# Variants of a minibinder against a Glomeraceae BTB domain-containing protein

The target is a BTB domain-containing protein from Glomeraceae, or possibly one domain of it: MSTITADQVCQSNLPSLPSASSAIAPSKPLIENIPTPYIVAKLHEMGSTYFQDKYTAYAELRVDGIDKSFWVHKEYLELQSIFFNKLFVQVGQGDIILIPIPSPSTFEPILEYLYTGNDEKLYDLLNLDNYYDFWQNIDYLGLGNDIRAIVFAFIQNEVEKQ

The starting minibinder: MSFKEGLKFFKKLLKEAKKIKKKEPNVRISIAANAKIKDGDKYFLFLVVNKDGSLELKIIKKN

Backbone model:
Amino acid sequence: MSTITADQVCQSNLPSLPSASSAIAPSKPLIENIPTPYIVAKLHEMGSTYFQDKYTAYAELRVDGIDKSFWVHKEYLELQSIFFNKLFVQVGQGDIILIPIPSPSTFEPILEYLYTGNDEKLYDLLNLDNYYDFWQNIDYLGLGNDIRAIVFAFIQNEVEKQ
Amino acid sequence: MSFKEGLKFFKKLLKEAKKIKKKEPNVRISIAANAKIKDGDKYFLFLVVNKDGSLELKIIKKN
Repeated sequence: MSTITADQVCQSNLPSLPSASSAIAPSKPLIENIPTPYIVAKLHEMGSTYFQDKYTAYAELRVDGIDKSFWVHKEYLELQSIFFNKLFVQVGQGDIILIPIPSPSTFEPILEYLYTGNDEKLYDLLNLDNYYDFWQNIDYLGLGNDIRAIVFAFIQNEVEKQ
Repeated sequence: MSFKEGLKFFKKLLKEAKKIKKKEPNVRISIAANAKIKDGDKYFLFLVVNKDGSLELKIIKKN
């Protein structure tokens, strides 16, 4: 027997939306108020060790159109992606996650970037045939300005300059 | 993706989830997608297939 529950609320569905969360942060120990960019930088330093490591993965990710499984870590994804941030509110350790993606062929390089933050490696993969596919995935996943800037730099350097 | 395209992927992914459950009956499966309707509203669509086989659907507006 299947039970379906629909929850149609803005964003997080809870009244804890006011700026009070930021006001509460100043009254706590500084350790609990570590800025997200600092945390992401520290994750990137270790990312090559964790990328595709089954033993440390939180969940198994399967992407429609890609025949391999990805072994993913909640911390690496939820802090850098609006899509994964929302997903990991509900996803438990050991879950299998199924998602679609606009351009399967460019997904894995983007996932690796979320682990390593390697701007040069990502830039070197861009070309005139695939840069829009990268952008579509970046937009779909709701990724931040750092990775978007890489695609913009490619457009300025290679698409607009003949 | 459009809302109709999102629903198509949900149907496809739910079919895959049923195949997985046949092989691994005790796994919890989460299906998620972004969807956009004609007026520009964005939704996060979540479907969870629990270990006992029950389904939980969650739709979050304005992502």

All structures and binding effects described here are inferred by computation rather than observed in experiments.

1. The first mutant changes the binder's V to E at position 27 and K to R at position 58. Predicted affinity declines from that of the incumbent, the best design so far, which here is the starting sequence. Loop position 27 still lies against the target's I96, and position 58 still only grazes its Q90. Placing a charge beside hydrophobic I96 may be the cost, though this pair of changes cannot establish that.

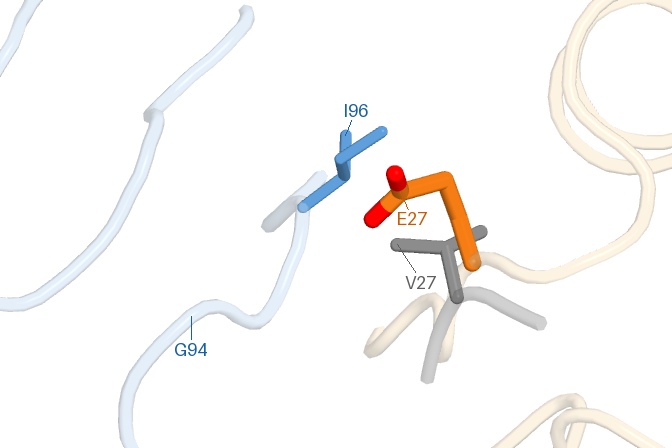
V to E at position 27 near target G94 and I96, with the old side chain in gray, the new one in orange and target residues in blue. In every panel, a dashed line is a polar contact in that particular model; a bond that most other predictions lack is treated as absent in the text.

2. If R to Y at position 28, F to Y at position 44 and L to Q at position 55 are tested together, the mutant is expected to come out behind the incumbent. Y28 keeps the backbone hydrogen bond to target I96 but loses arginine's packing and salt bridge with D95. Y44 slips off the target's F83 and K86, while position 55 has no lasting target contact in either form. Either loss could matter, as could an effect of Q55 on the binder's fold.

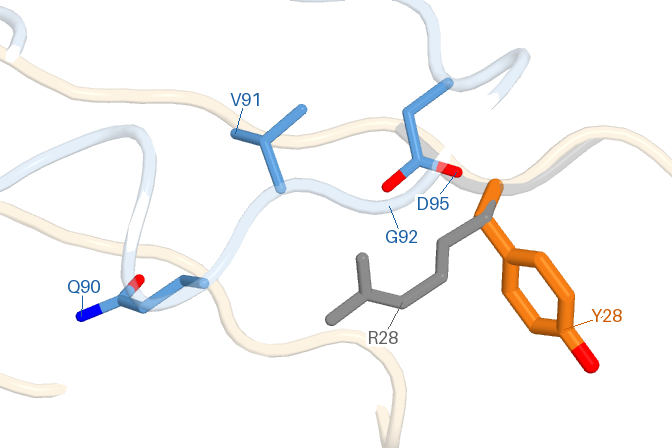
R to Y at position 28, with target Q90, V91, G92 and D95.

3. As far as predicted binding goes, N to P at position 34 is severely detrimental. Proline still rests against the target's F83 and Y140, but the hydrogen bonds with Y140 disappear, and binder A32 loses touch with target L87. Proline has no backbone NH to donate and fits poorly in a strand, which probably explains the damage.

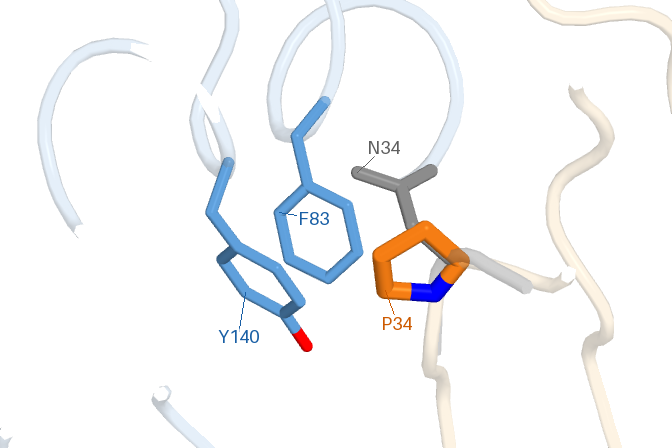
N to P at position 34, with target F83 and Y140.

4. The binder carrying F to N at position 44, K to Y at position 58 and I to N at position 60 is predicted to underperform the incumbent. Y58 packs against target Q90, and position 60 stays clear of the target. N44, however, gives up phenylalanine's packing on the target helix at F83 and K86, a loss that plausibly outweighs the new contact.

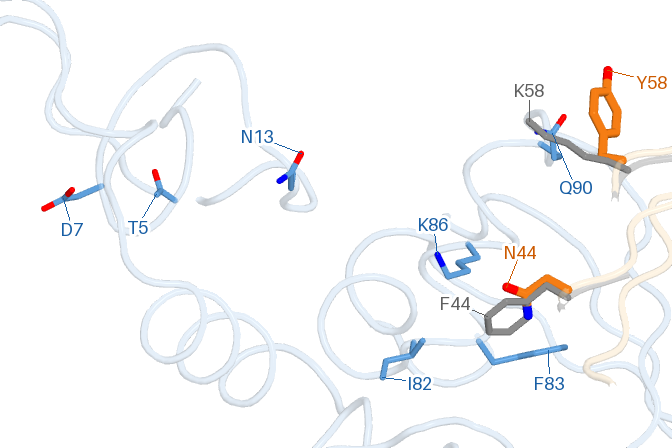
F to N at position 44 and K to Y at position 58, with target residues including F83, K86 and Q90.

5. With S to I at position 30, computed affinity improves on the incumbent. This residue in the binder's first strand keeps its backbone hydrogen bonds to target I96 and L98, and now also packs against Q90 and V91. Isoleucine favors strands and offers more nonpolar surface than serine, so it likely reinforces the pairing of binder and target strands. The change is carried forward.

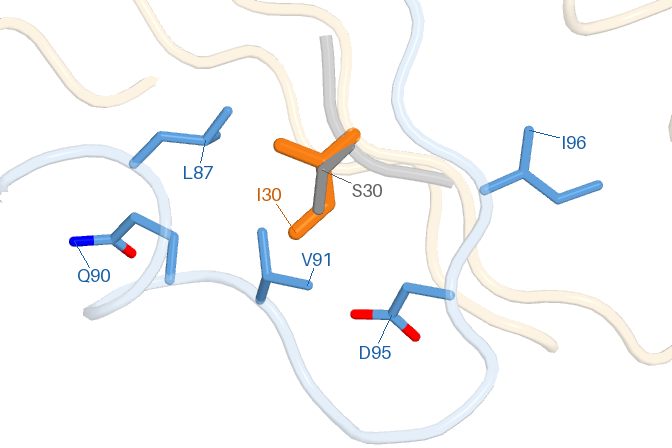
S to I at position 30, with target L87, Q90, V91, D95 and I96.

6. A mutant with N to W at position 34 and F to Q at position 46 should, by prediction, finish about level with the incumbent. W34 preserves the hydrogen bonds with target Y140 and extends its packing to I82 and K86. Q46 trades packing on target K86 and L87 for a hydrogen bond to the L87 backbone, and neighboring contacts rearrange. Gains and losses may cancel, and neither change is kept.

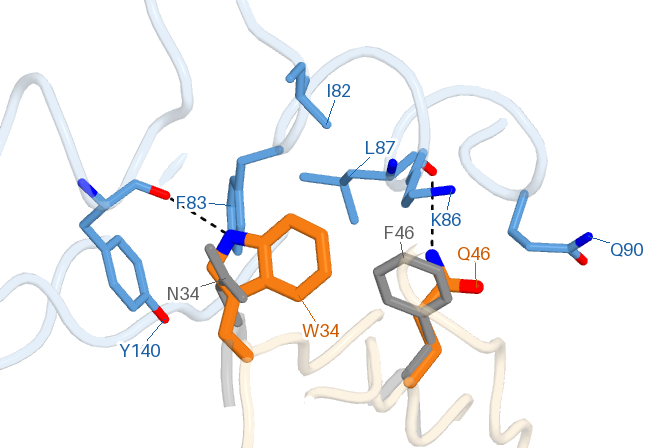
N to W at position 34 and F to Q at position 46, with target I82, F83, K86, L87, Q90 and Y140.

7. For modelled binding, the combination of F to S at position 9, L to Y at position 13 and K to N at position 58 is roughly neutral. Binder positions 1 and 9 let go of target P100. Y13 leaves target L98 and I99 but reaches P100 and hydrogen bonds to D64, perhaps compensating. N58 retains a hydrogen bond to target Q90 without the packing. The incumbent stays.

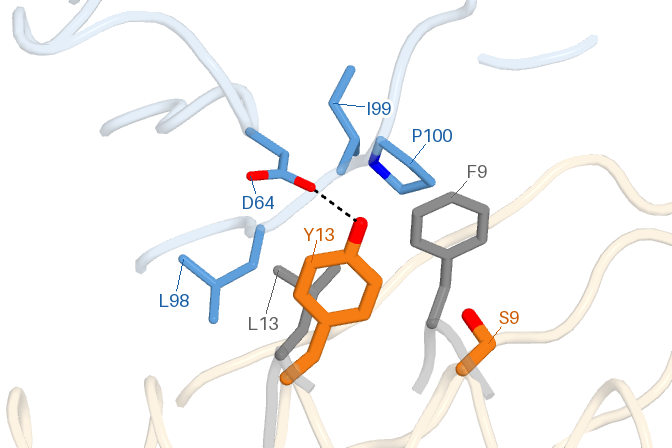
L to Y at position 13 and F to S at position 9, with target D64, L98, I99 and P100.

8. Carrying F to I at position 9, the binder outperforms the incumbent in predicted binding. Either side chain reaches from the binder's helix to target P100, and binder M1 loses its contact there, so the contacts do not explain the gain. This mutant becomes the incumbent.

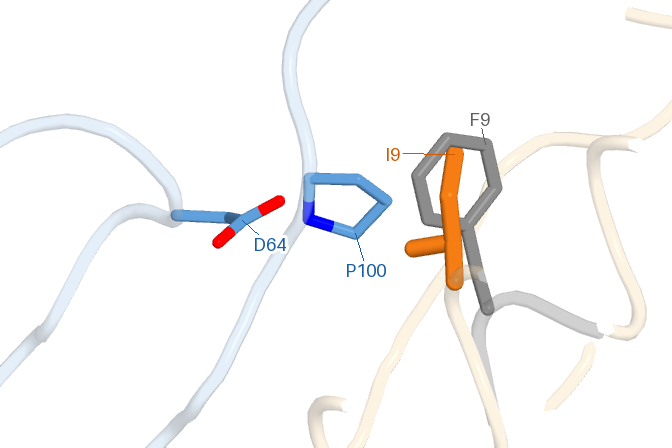
F to I at position 9, with target D64 and P100.

9. The next mutant combines I to F at position 9, L to Q at position 13 and F to A at position 46, and predicted affinity rises above the incumbent's. The restored F9 lies against target D64, I99 and P100, while Q13 keeps only L98 of leucine's partners. A46 largely withdraws from the target helix, where binder F44 picks up L87 and A32 loses F83 and L87. The new residues may let both phenylalanines settle better, but no single change can be credited. All three are kept.

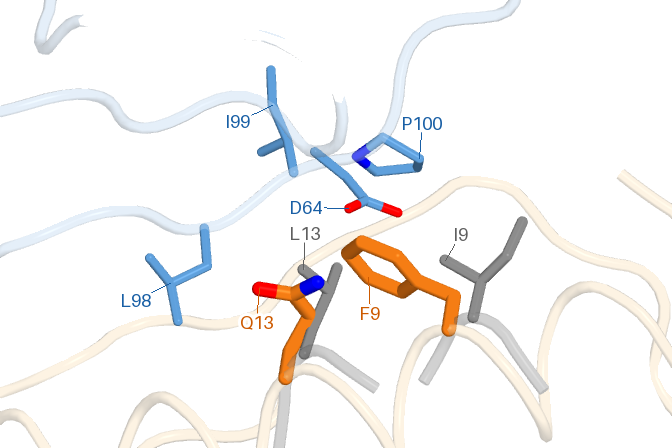
L to Q at position 13 and I to F at position 9, with target D64, L98, I99 and P100.

10. If F to Y at position 44 is tested alone, it is expected to come out about even with the incumbent. The ring still covers target F83, K86 and L87, and an added hydrogen bond to Q90 brings no clear benefit, so F44 stays. Tyrosine is tolerated here, suggesting that mutant 2 suffers from its other changes or its different surroundings.

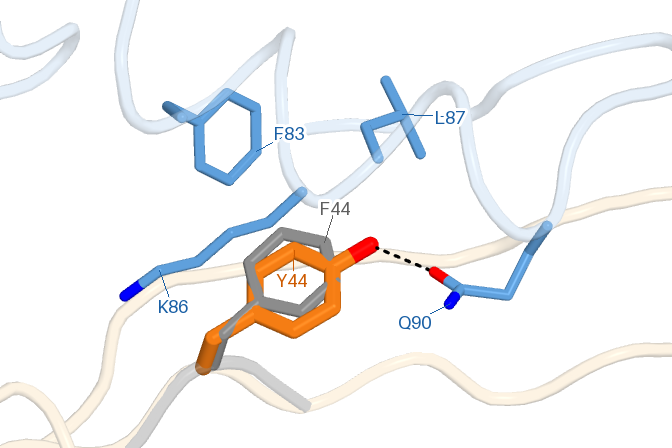
F to Y at position 44, with target F83, K86, L87 and Q90.

11. In terms of computed binding, A to L at position 33 together with I to D at position 37 is beneficial. L33 meets target P100 as alanine does, D37 makes no stable target contact, and binder N34 gains a hydrogen bond to the backbone of target Y140. The larger leucine may cover the proline ring more fully, although its effect is not isolated. Both changes are carried forward.

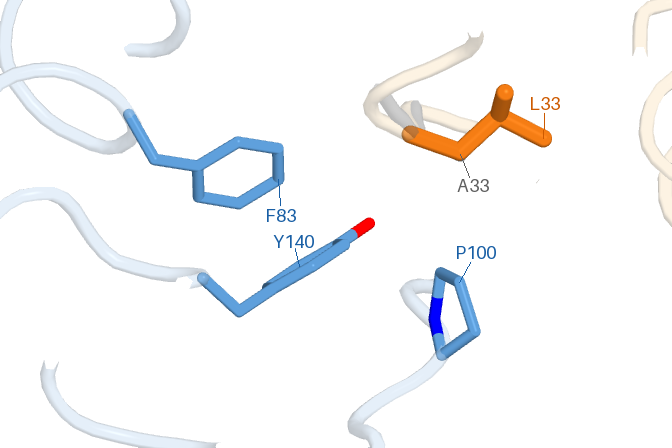
A to L at position 33, with target F83, P100 and Y140.

12. The binder with K to Y at position 12 and E to G at position 16 roughly matches the incumbent in predicted binding. The salt bridge to target D64 is lost, as are the contacts of binder positions 16 and 20 with target R62. These interactions seem to contribute little, as is common for exposed charges. The incumbent is retained.

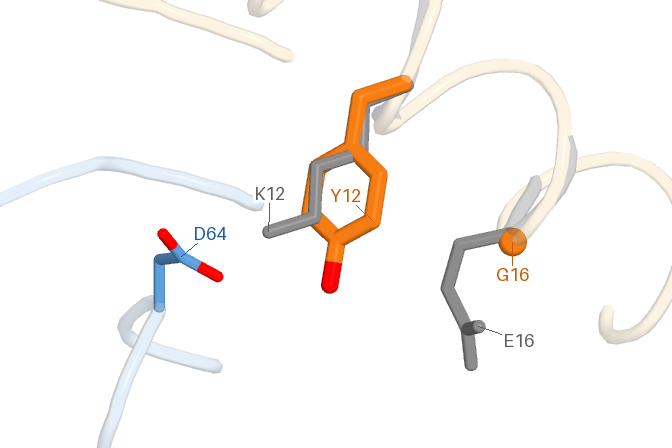
K to Y at position 12 and E to G at position 16 near target D64, with the old binder overlaid on the new pose.

13. With V to L at position 27, predicted affinity shows no real departure from the incumbent, and valine stays. Leucine also sits against target I96, though binder I20 and I30 lose contact with target R62 and D95, respectively. Either aliphatic side chain appears to suit this hydrophobic neighbor.

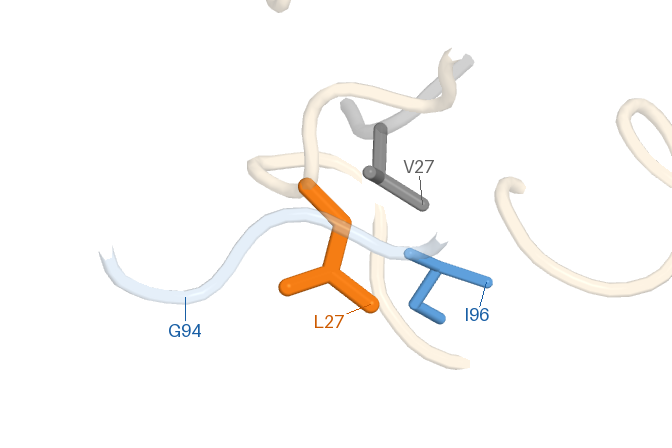
V to L at position 27, with target G94 and I96.

14. Tested by itself, K to R at position 58 is expected to finish level with the incumbent. Arginine keeps the charge and the packing on target Q90, and adds a hydrogen bond of no apparent value. The change is not kept, but its neutrality points to E27 as the likelier liability in mutant 1.

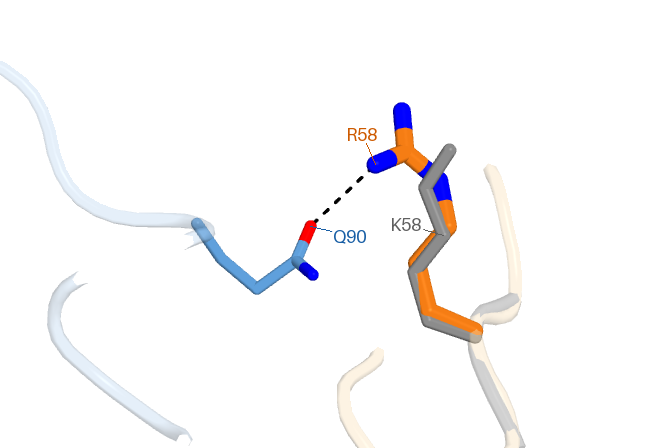
K to R at position 58, with target Q90.

15. As far as modelled binding goes, I to M at position 60 is essentially neutral. Methionine reaches target K86, which isoleucine does not, but leaning on a flexible lysine probably buries little surface. The incumbent stands.

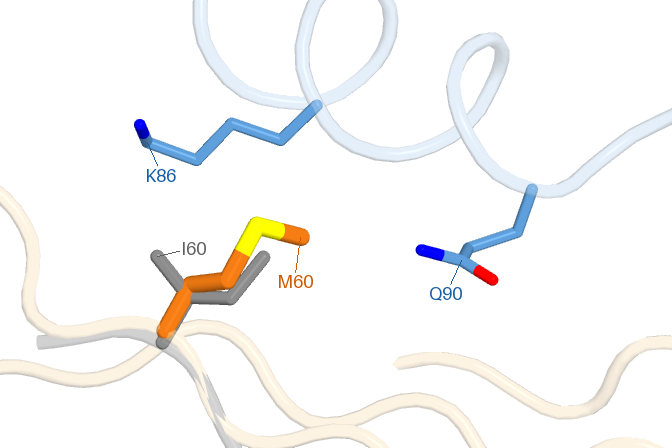
I to M at position 60, with target K86 and Q90.

16. The binder carrying K to R at position 12, A to I at position 32 and F to D at position 44 is predicted to fall far short of the incumbent. R12 keeps the salt bridge to target D64. I32 presses against target F83, L87, I97, I99 and P100, D44 retains only F83, and the whole binder shifts. Isoleucine may overfill the space beside the paired strands, and aspartate puts a charge against a hydrophobic patch. Either could be responsible.

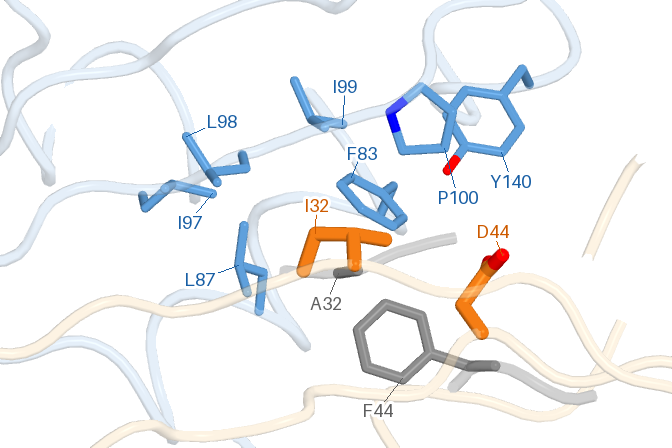
A to I at position 32 and F to D at position 44 near target F83, L87, I97, I99 and P100, with the old binder overlaid on the new pose.

17. With I to D at position 60, computed affinity stays close to the incumbent's. Aspartate packs against target K86 and forms a salt bridge with it, but the cost of shedding water may offset the attraction. The change is not kept.

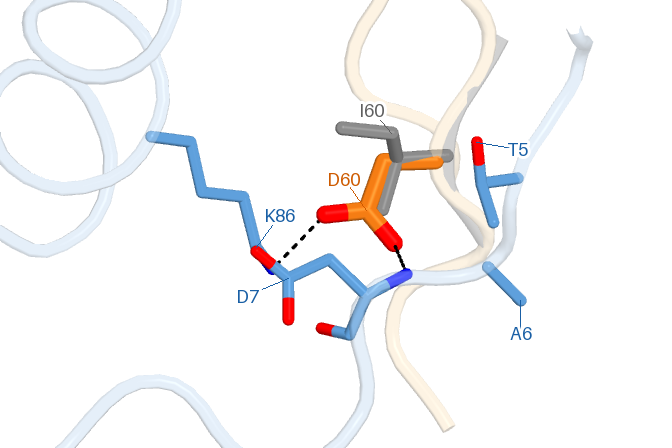
I to D at position 60 near target T5, A6, D7 and K86, with the old binder overlaid on the new pose.

The best design overall is mutant 11, which has a confidently modelled interface and is predicted to bind far better than the start. It differs from the start by L to Q at position 13, S to I at position 30, A to L at position 33, I to D at position 37 and F to A at position 46.

Its sequence: MSFKEGLKFFKKQLKEAKKIKKKEPNVRIIIALNAKDKDGDKYFLALVVNKDGSLELKIIKKN

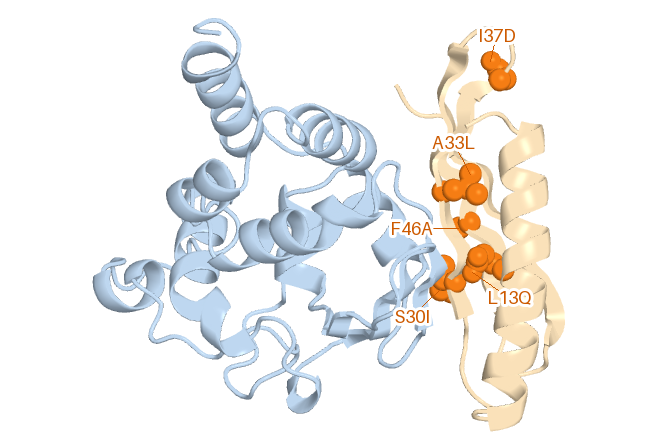
The final complex, with the target in pale blue, the binder in pale orange and side chains that differ from the start as orange spheres.

The predictions favor a binder whose residues 28 to 32 pair, backbone to backbone, with the target strand at I96 and L98. Along this segment they prefer isoleucine to serine at position 30, next to target V91. The best design also has an aliphatic residue at 27 against target I96, arginine at 28 opposite target D95, a small residue at 32, and a residue at 34 that can hydrogen bond with target Y140.

On either side of the strand, the predictions favor nonpolar cover: an aromatic ring at binder position 44 over target F83, K86 and L87, and hydrophobic side chains at binder positions 9 and 33 around target P100. The binder's Q13 with A46, and L33 with D37, are supported only in combination. Extra hydrogen bonds to target Q90 or a salt bridge to K86 offer little predicted gain.

The clearest thing to avoid in the binder is proline at position 34. Less certainly, because each comes with other changes, the predictions disfavor a negative charge at 27, loss of arginine at 28, bulk at 32, and a small polar or acidic residue at 44.